Shaping a minibinder against a Streptomyces oxidase family protein

A tryptophan stood out at this site on a pyridoxamine 5'-phosphate oxidase family protein from an unclassified Streptomyces. It lay in a greasy helical patch, near loops and charged side chains, facing a helical minibinder of 91 residues.

Target sequence: MTDITSGTAAGTAAGTSAGIARARRGLYRAVRRQLTAELRTFLDRHTIAVLATADPDGRIHAVPANYLFDDDGRFHIATSSVSRKARNAAARPEVTLTVDDRTDIAWVSAAGTADIVTGAASRALNDRIYRRAWGELAGPLAPVLHRIEDVTLTVTPHTWRSWDFRSAVLPALAAAGVPRAELESWFPSP

Starting binder: GKIKREEIEKYLKQLEDEVDGLISDDDSDDFDQVAELIRILLKLLRLLADDPDDDEDVYELRERILYYLHRITDYAEEKFGSSDVLEIFKE

In silico complex, binder last:
């Protein structure tokens, strides 16, 4: 646990340059932890991403896919080794995943490097993906799905972009003086 | 081969239209009707999964079947409950 509660002794530090710098660093760490938790929460409550891969001629191939976001911060997508997305990612591994929520007007995009996982490791990952996508039906479906989807695309993100309209915009509008009643009218809570 | 795939694609298009219509109209009180569509989609999926010519066209047909299977299954679970739908998949 970081020392956020000790940080509430702000009165002792408020009047010095070193105290201000310490308070700012503490706030940045707390904000970063909250954003990481919010990112994981967002990704855990969705199941579909649009995966963008490059065709041989440079055009973008973009298709929806069920994904799993794991504890190590990687995405996993079950697919066939002969699919366009798999062949594209094998040849040109820089890819982008975008997950959006139309109700909350929020999205997350991750640019990253794809690796092709095969064999038993792929089957284990794909079982987890099937459970998220199919729930109880995953068990009976898994034998046929494994015959169809013989690989896993594992994407390791290196660049994140996100937009949460309420979280990103409401504080800025409030700081600019937009009254709270107007903010709630324009962007009501879900 | 290719003739078999063309026949499967034509049949799948008919099933897609039937599923689309059924969901759009929300018009079935008959679980057996919905269950039969699920069974047919599962059979087609299995037939294509056994196809030794794993090329992009076959993969596309499999993706279409999975998409519609998921749609009709979500509809069926909402309308009739998850237990009854699970029993179809266990057959």
């Amino acid at each position: 646990m970081t020392d956020i509660t000790s940080g509430t002794a702000a009165g002792t530090a408020a009047g010095t340059s070193a105290g201000i710098a310490r308070a700012r660093r503490g706030l940045y760490r707390a904000v970063r932890r909250q954003l990481t938790a919010e990112l994981r929460t967002f990704l855990d409550r969705h199941t579909i991403a649009v995966l963008a891969t490059a065709d041989p001629d440079g055009r973008i191939h973009a298709v929806p896919a069920n994904y799993l976001f794991d504890d190590d911060g990687r995405f996993h997508i079950a697919t066939s080794s002969v699919s366009r997305k798999a062949r594209n990612a094998a040849a040109r591994p820089e890819v982008t995943l975008t997950v959006d929520d139309r109700t909350d007007i929020a999205w997350v995009s991750a640019a990253g490097t794809a690796d092709i996982v095969t064999g038993a490791a792929s089957r284990a990952l794909n079982d987890r993906i099937y459970r998220r996508a199919w729930g109880e039906l995953a068990g009976p479906l898994a034998p046929v799905l494994h015959r169809i989807e013989d690989v896993t695309l594992t994407v390791t993100p290196h660049t994140w972009r996100s937009w949460d309209f309420r979280s990103a915009v409401l504080p800025a509008l409030a700081a600019a003086g937009v009254p709270r009643a107007e903010l709630e009218s324009w962007f009501p809570s879900p | 081969g290719k003739i078999k795939r063309e026949e499967i694609e034509k049949y799948l298009k008919q099933l897609e239209d039937e599923v689309d219509g059924l969901i759009s109209d929300d018009d079935s009180d008959d679980f057996d009707q919905v269950a039969e569509l699920i069974r047919i989609l599962l059979k087609l999926l299995r037939l294509l999964a056994d196809d030794p010519d794993d090329d992009e066209d076959v993969y596309e047909l499999r993706e279409r079947i999975l998409y519609y299977l998921h749609r009709i299954t979500d509809y069926a679970e909402e309308k009739f409950g998850s237990s009854d739908v699970l029993e179809i998949f266990k057959e």

All structures and binding outcomes here were computed, and none came from an assay. Each design was built on the best design so far and compared with it. Replacements were always in the binder, and were carried forward only where stated.

1. H70K and T73S altered helix 3, where H70 rested against target W134 and T73 against L137. According to the prediction, this design bound better than the start, and both replacements were kept. K70 stayed against W134 and hydrogen-bonded to the target's A133 backbone. S73 only grazed L137, which binder V85 now reached. Lysine's reach may have helped, but neither replacement was tried alone.

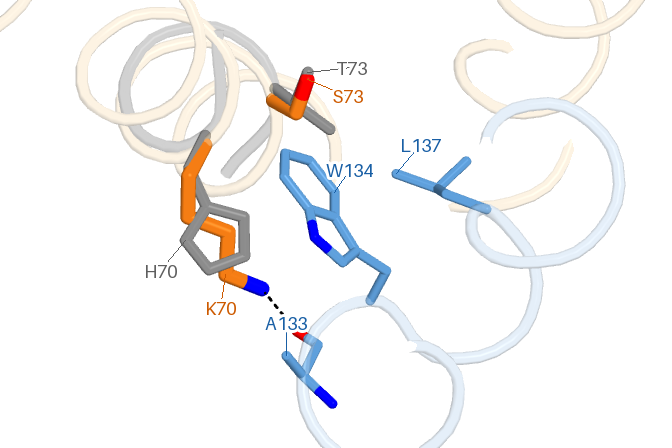
H70K and T73S beside target A133, W134 and L137, with old side chains gray, new ones orange and target residues blue. Here and below, any dashes link polar atoms that lie close in one sampled model; the description keeps to bonds found in a majority of the models.

2. R46K replaced a helix 2 arginine lying against target V144. It probably made no difference to binding. K46 only brushed V144 and R147, suggesting that the arginine's packing contributed little.

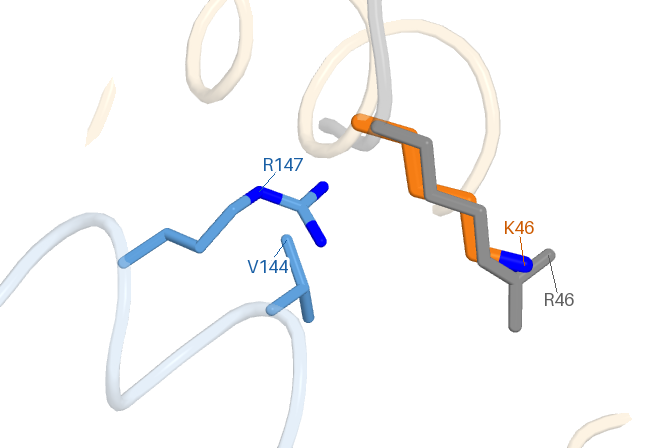
R46K beside target V144 and R147.

3. D50N changed an aspartate salt-bridged to target R147, and L86P a helix 4 leucine touching E136, L137 and P140. Relative to the best design so far, the predicted interaction was far weaker. No reliable binding arrangement emerged. Proline disrupts helices, making it the likelier cause, though this design could not separate the two.

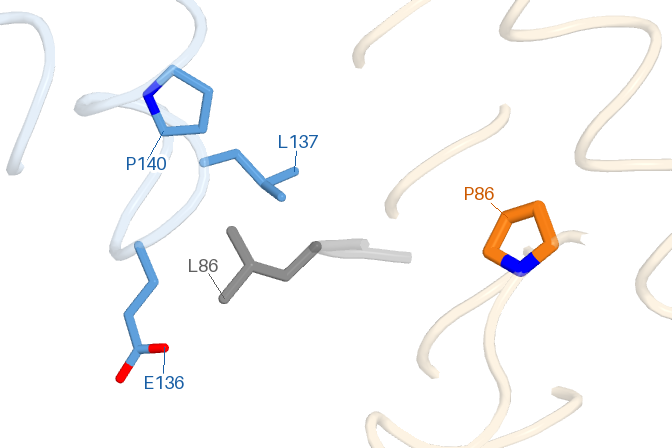
L86P laid onto the earlier design's pose, with target E136, L137 and P140.

4. E56Q replaced a glutamate paired with target R84 and R87, and F89K a phenylalanine nestled among W134, L137, P140 and L141. The computed verdict was much poorer binding. The binder could not be placed with confidence. Losing salt bridges and bringing charge into a greasy patch could each have hurt.

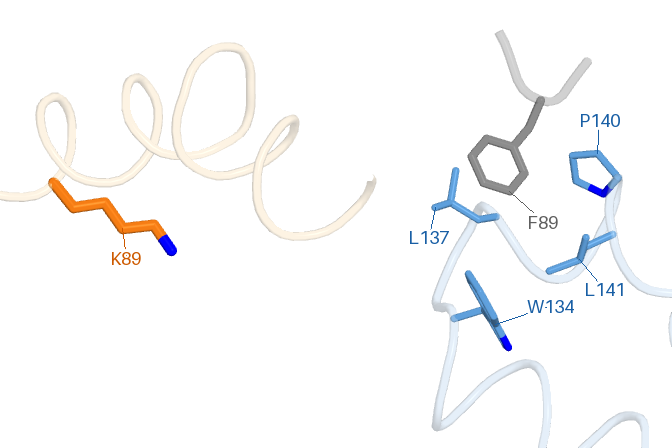
F89K laid onto the earlier design's pose, with target W134, L137, P140 and L141.

5. E56P again replaced the partner of target R84 and R87, while V85L enlarged a valine touching L137. Here the pair lowered predicted binding. L85 still met L137, but P56 scarcely reached R87. The missing salt bridges, or proline within helix 3, were plausible causes.

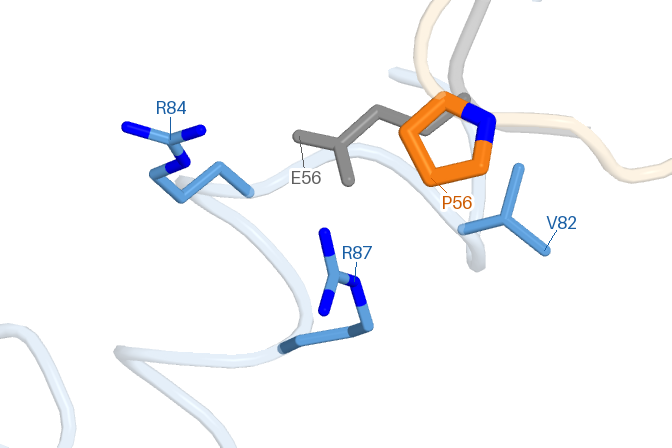
E56P beside target V82, R84 and R87.

6. D50E lengthened the aspartate paired with target R147, and E63D shortened a glutamate near the like-charged target E149. Afterward, the modelled binder held on more loosely than the best design so far. Neither new residue kept a steady contact, the binder shifted, and its E56 lost target R87. Charges were unchanged, so side-chain length apparently mattered at one or both positions.

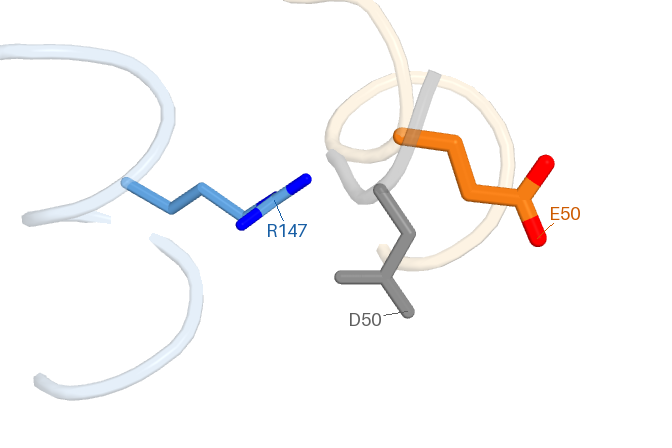
D50E beside target R147.

7. F89H alone changed the ring set among target W134, L137, P140 and L141. The prediction had this design binding far worse than the best design so far. No dependable pose was found. Histidine is smaller and more polar, so this result, like the one involving lysine, suggested that the patch needed a large nonpolar partner.

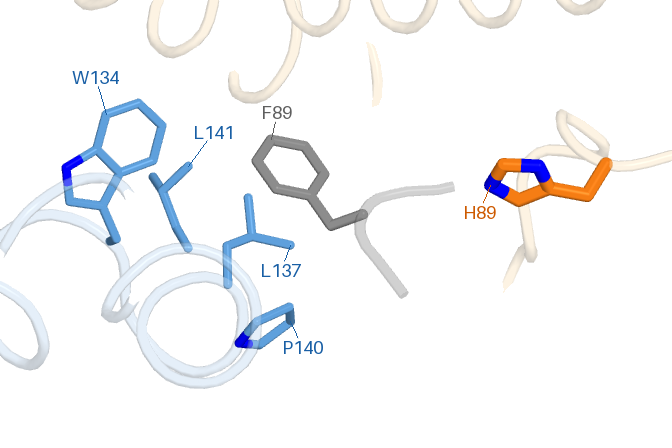
F89H laid onto the earlier design's pose, with target W134, L137, P140 and L141.

8. S73N enlarged the serine that grazed target L137. It probably impaired binding. N73 settled against L137, while binder V85 lost its contact there. A polar amide may have been a poor substitute for valine against a leucine.

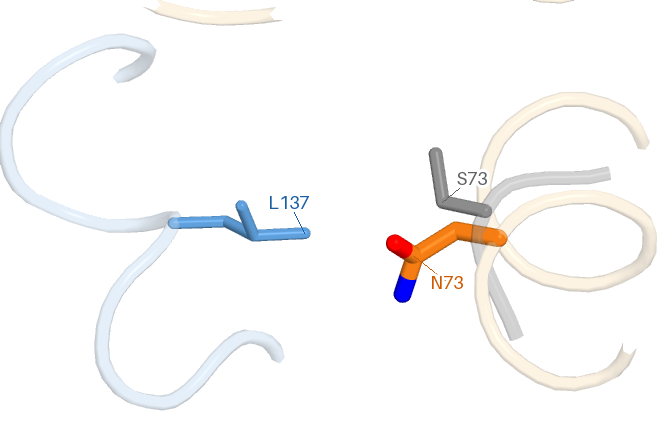
S73N beside target L137.

9. R46S shortened the arginine on target V144, and L69W enlarged a leucine on W134. The pair made the computed interaction much weaker than in the best design so far. The resulting pose was uncertain. Tryptophan may have crowded the patch, although the serine's share remained unknown.

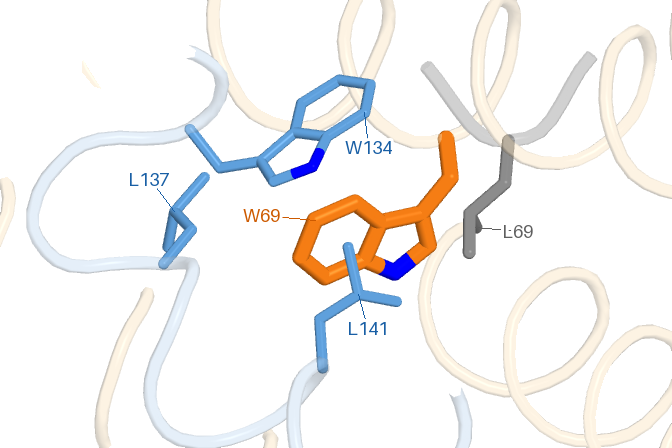
L69W beside target W134, L137 and L141.

10. R62F replaced a helix 3 arginine leaning on target I148. The predicted verdict was improved binding, and this became the best design so far. F62 packed against L145, I148 and E149. Binder Y59 also gained contact with I148, and binder L66 with W134. A nonpolar ring probably covered the leucine and isoleucine better than a flexible, charged chain.

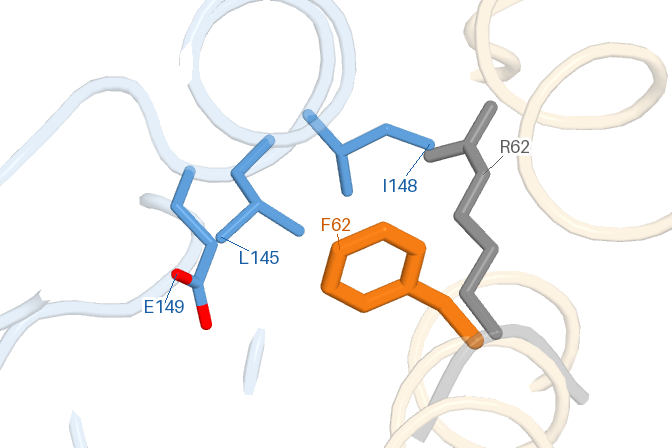
R62F beside target L145, I148 and E149.

11. A49Y enlarged an alanine against target R147 and I148, while K70Y replaced the lysine on W134 and the A133 backbone. Here predicted binding fell sharply. Y49 touched V144 and R147 but left I148. Y70 kept W134 but hydrogen-bonded to target T47 instead of A133. Excess bulk at position 49 or the lost backbone bond could have been responsible.

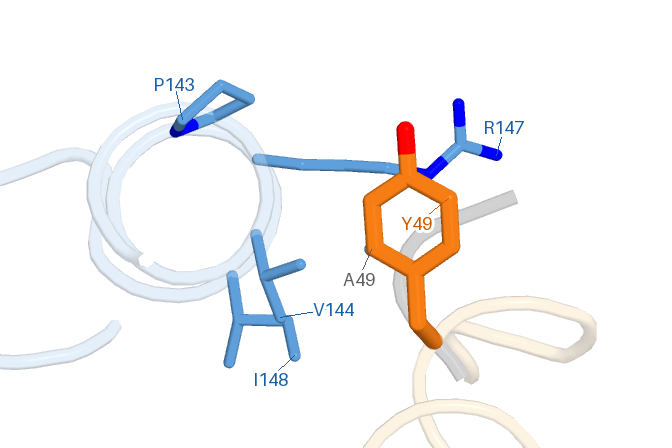
A49Y beside target P143, V144, R147 and I148.

12. Y67W replaced a helix 3 tyrosine with no lasting target contact. Afterward, the binder was expected to hold on about as tightly as the best design so far. W67 reached target I48, P64 and A65, and binder P52 met I148. Why the added contacts brought no gain was unclear.

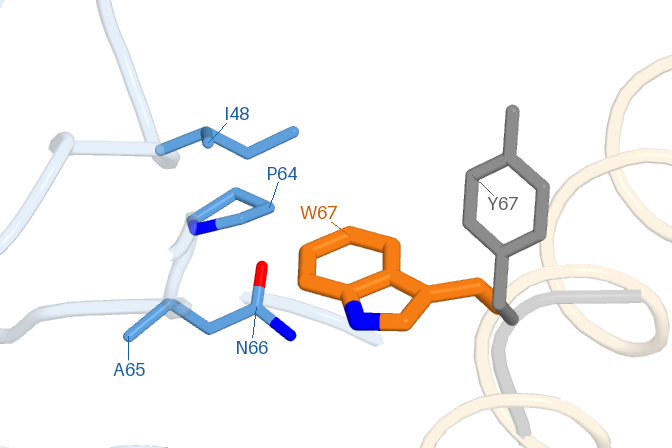
Y67W beside target I48, P64, A65 and N66.

13. R46K was tried again, now that the arginine only skimmed target V144. According to the prediction, it bound no differently from the best design so far. K46 packed against V144, so the two long, positive side chains seemed interchangeable.

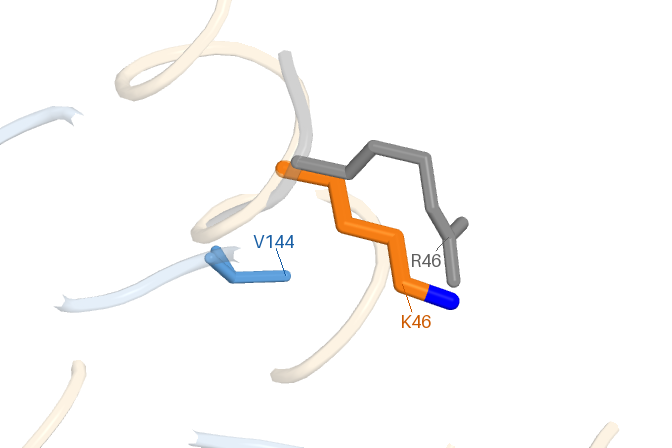
R46K beside target V144.

14. V58S changed a valine with no steady target contact, and E63Q a glutamate now salt-bridged to target K85. The pair probably left binding unchanged. S58 also stayed clear of the target, and Q63 only brushed K85, suggesting that this salt bridge was dispensable.

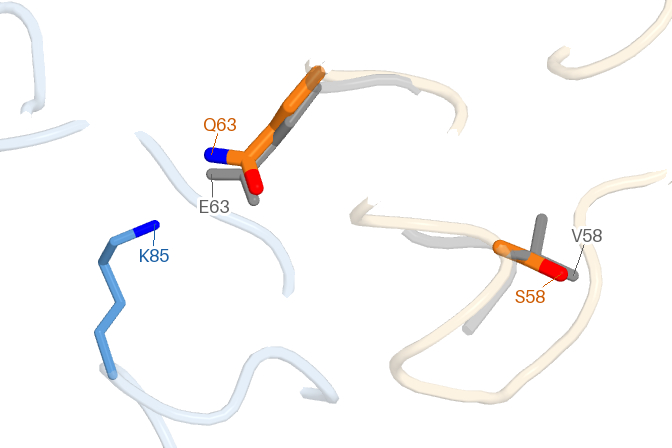
E63Q and V58S, shown with target K85.

15. R46L replaced the arginine skimming target V144, and A49G stripped the methyl group from against R147 and I148. Relative to the best design so far, the modelled interaction was weaker. L46 packed on V144, while G49 made a backbone hydrogen bond to R147 but lost the packing. That loss, or glycine loosening helix 2, may have been the cost, though neither replacement was isolated.

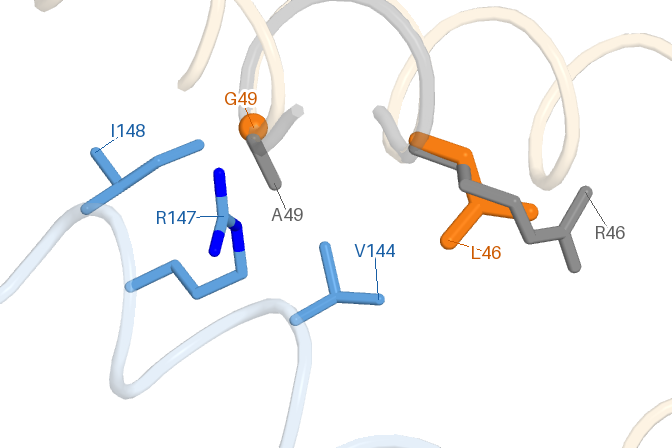
A49G and R46L beside target V144, R147 and I148.

16. D50N changed an aspartate now only grazing target R147, and D54F a loop aspartate against V82. The computed verdict was steady binding. N50 hydrogen-bonded to R147, and F54 touched both V82 and I148. Asparagine thus appeared tolerable here, pointing further toward proline as the problem in design 3.

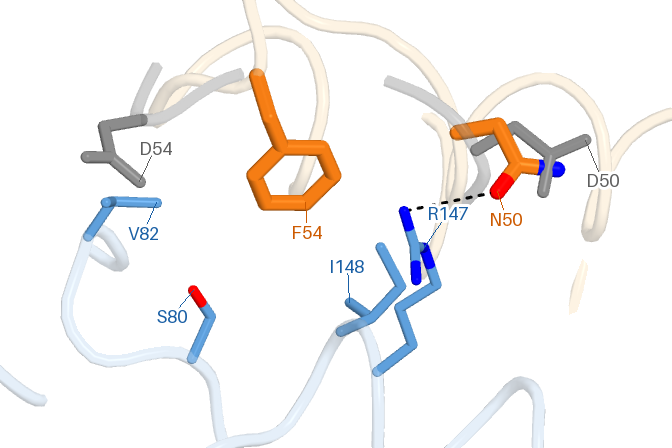
D54F and D50N with target S80, V82, R147 and I148, the old binder laid onto the new pose.

17. R46K and D54F combined replacements of the arginine skimming target V144 and the aspartate against V82. Here predicted binding held level. K46 still only skimmed V144, and F54 again added I148. Packing from a loop may have been too flexible to help.

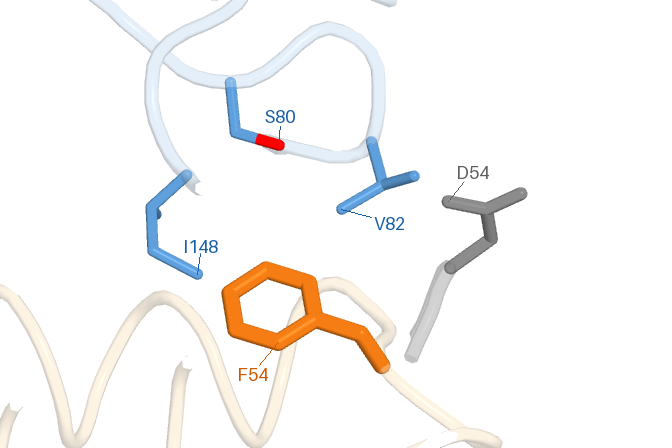
D54F beside target S80, V82 and I148.

Design 10, carrying R62F, H70K and T73S, was the best overall. It was predicted to bind far better than the start, with a confidently modelled interface.

Final binder: GKIKREEIEKYLKQLEDEVDGLISDDDSDDFDQVAELIRILLKLLRLLADDPDDDEDVYELFERILYYLKRISDYAEEKFGSSDVLEIFKE

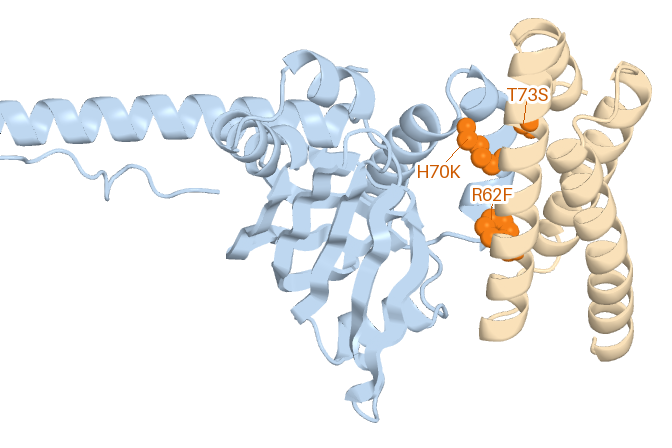
The final complex, with the target pale blue, the binder pale orange and side chains differing from the start as orange spheres.

The predictions favored nonpolar coverage of the target's helical patch. Binder F89, L66 and L69 gathered around target W134, and binder V85 and L86 covered L137. Binder L45 met target V144, while F62 covered L145 and I148. Phenylalanine at binder positions 62 and 89 had the clearest support, each from a single replacement.

Around that core, the favored binder had small residues at 49 and 73 (alanine and serine), a lysine at 70 reaching the target's A133 backbone, and a glutamate at 56 facing target R84, though these preferences rested mostly on paired replacements. Its Y59 hydrogen-bonded to target T79 and E149 but was never varied.

The predictions argued against polar residues at binder position 89 and asparagine at 73. Less certainly, they disfavored proline or glycine in the contacting helices and bulky rings at 49, 69 or 70. Extra contacts from binder positions 54 and 67 brought no predicted gain, so a good fit on the greasy patch appeared to matter more than a wider footprint.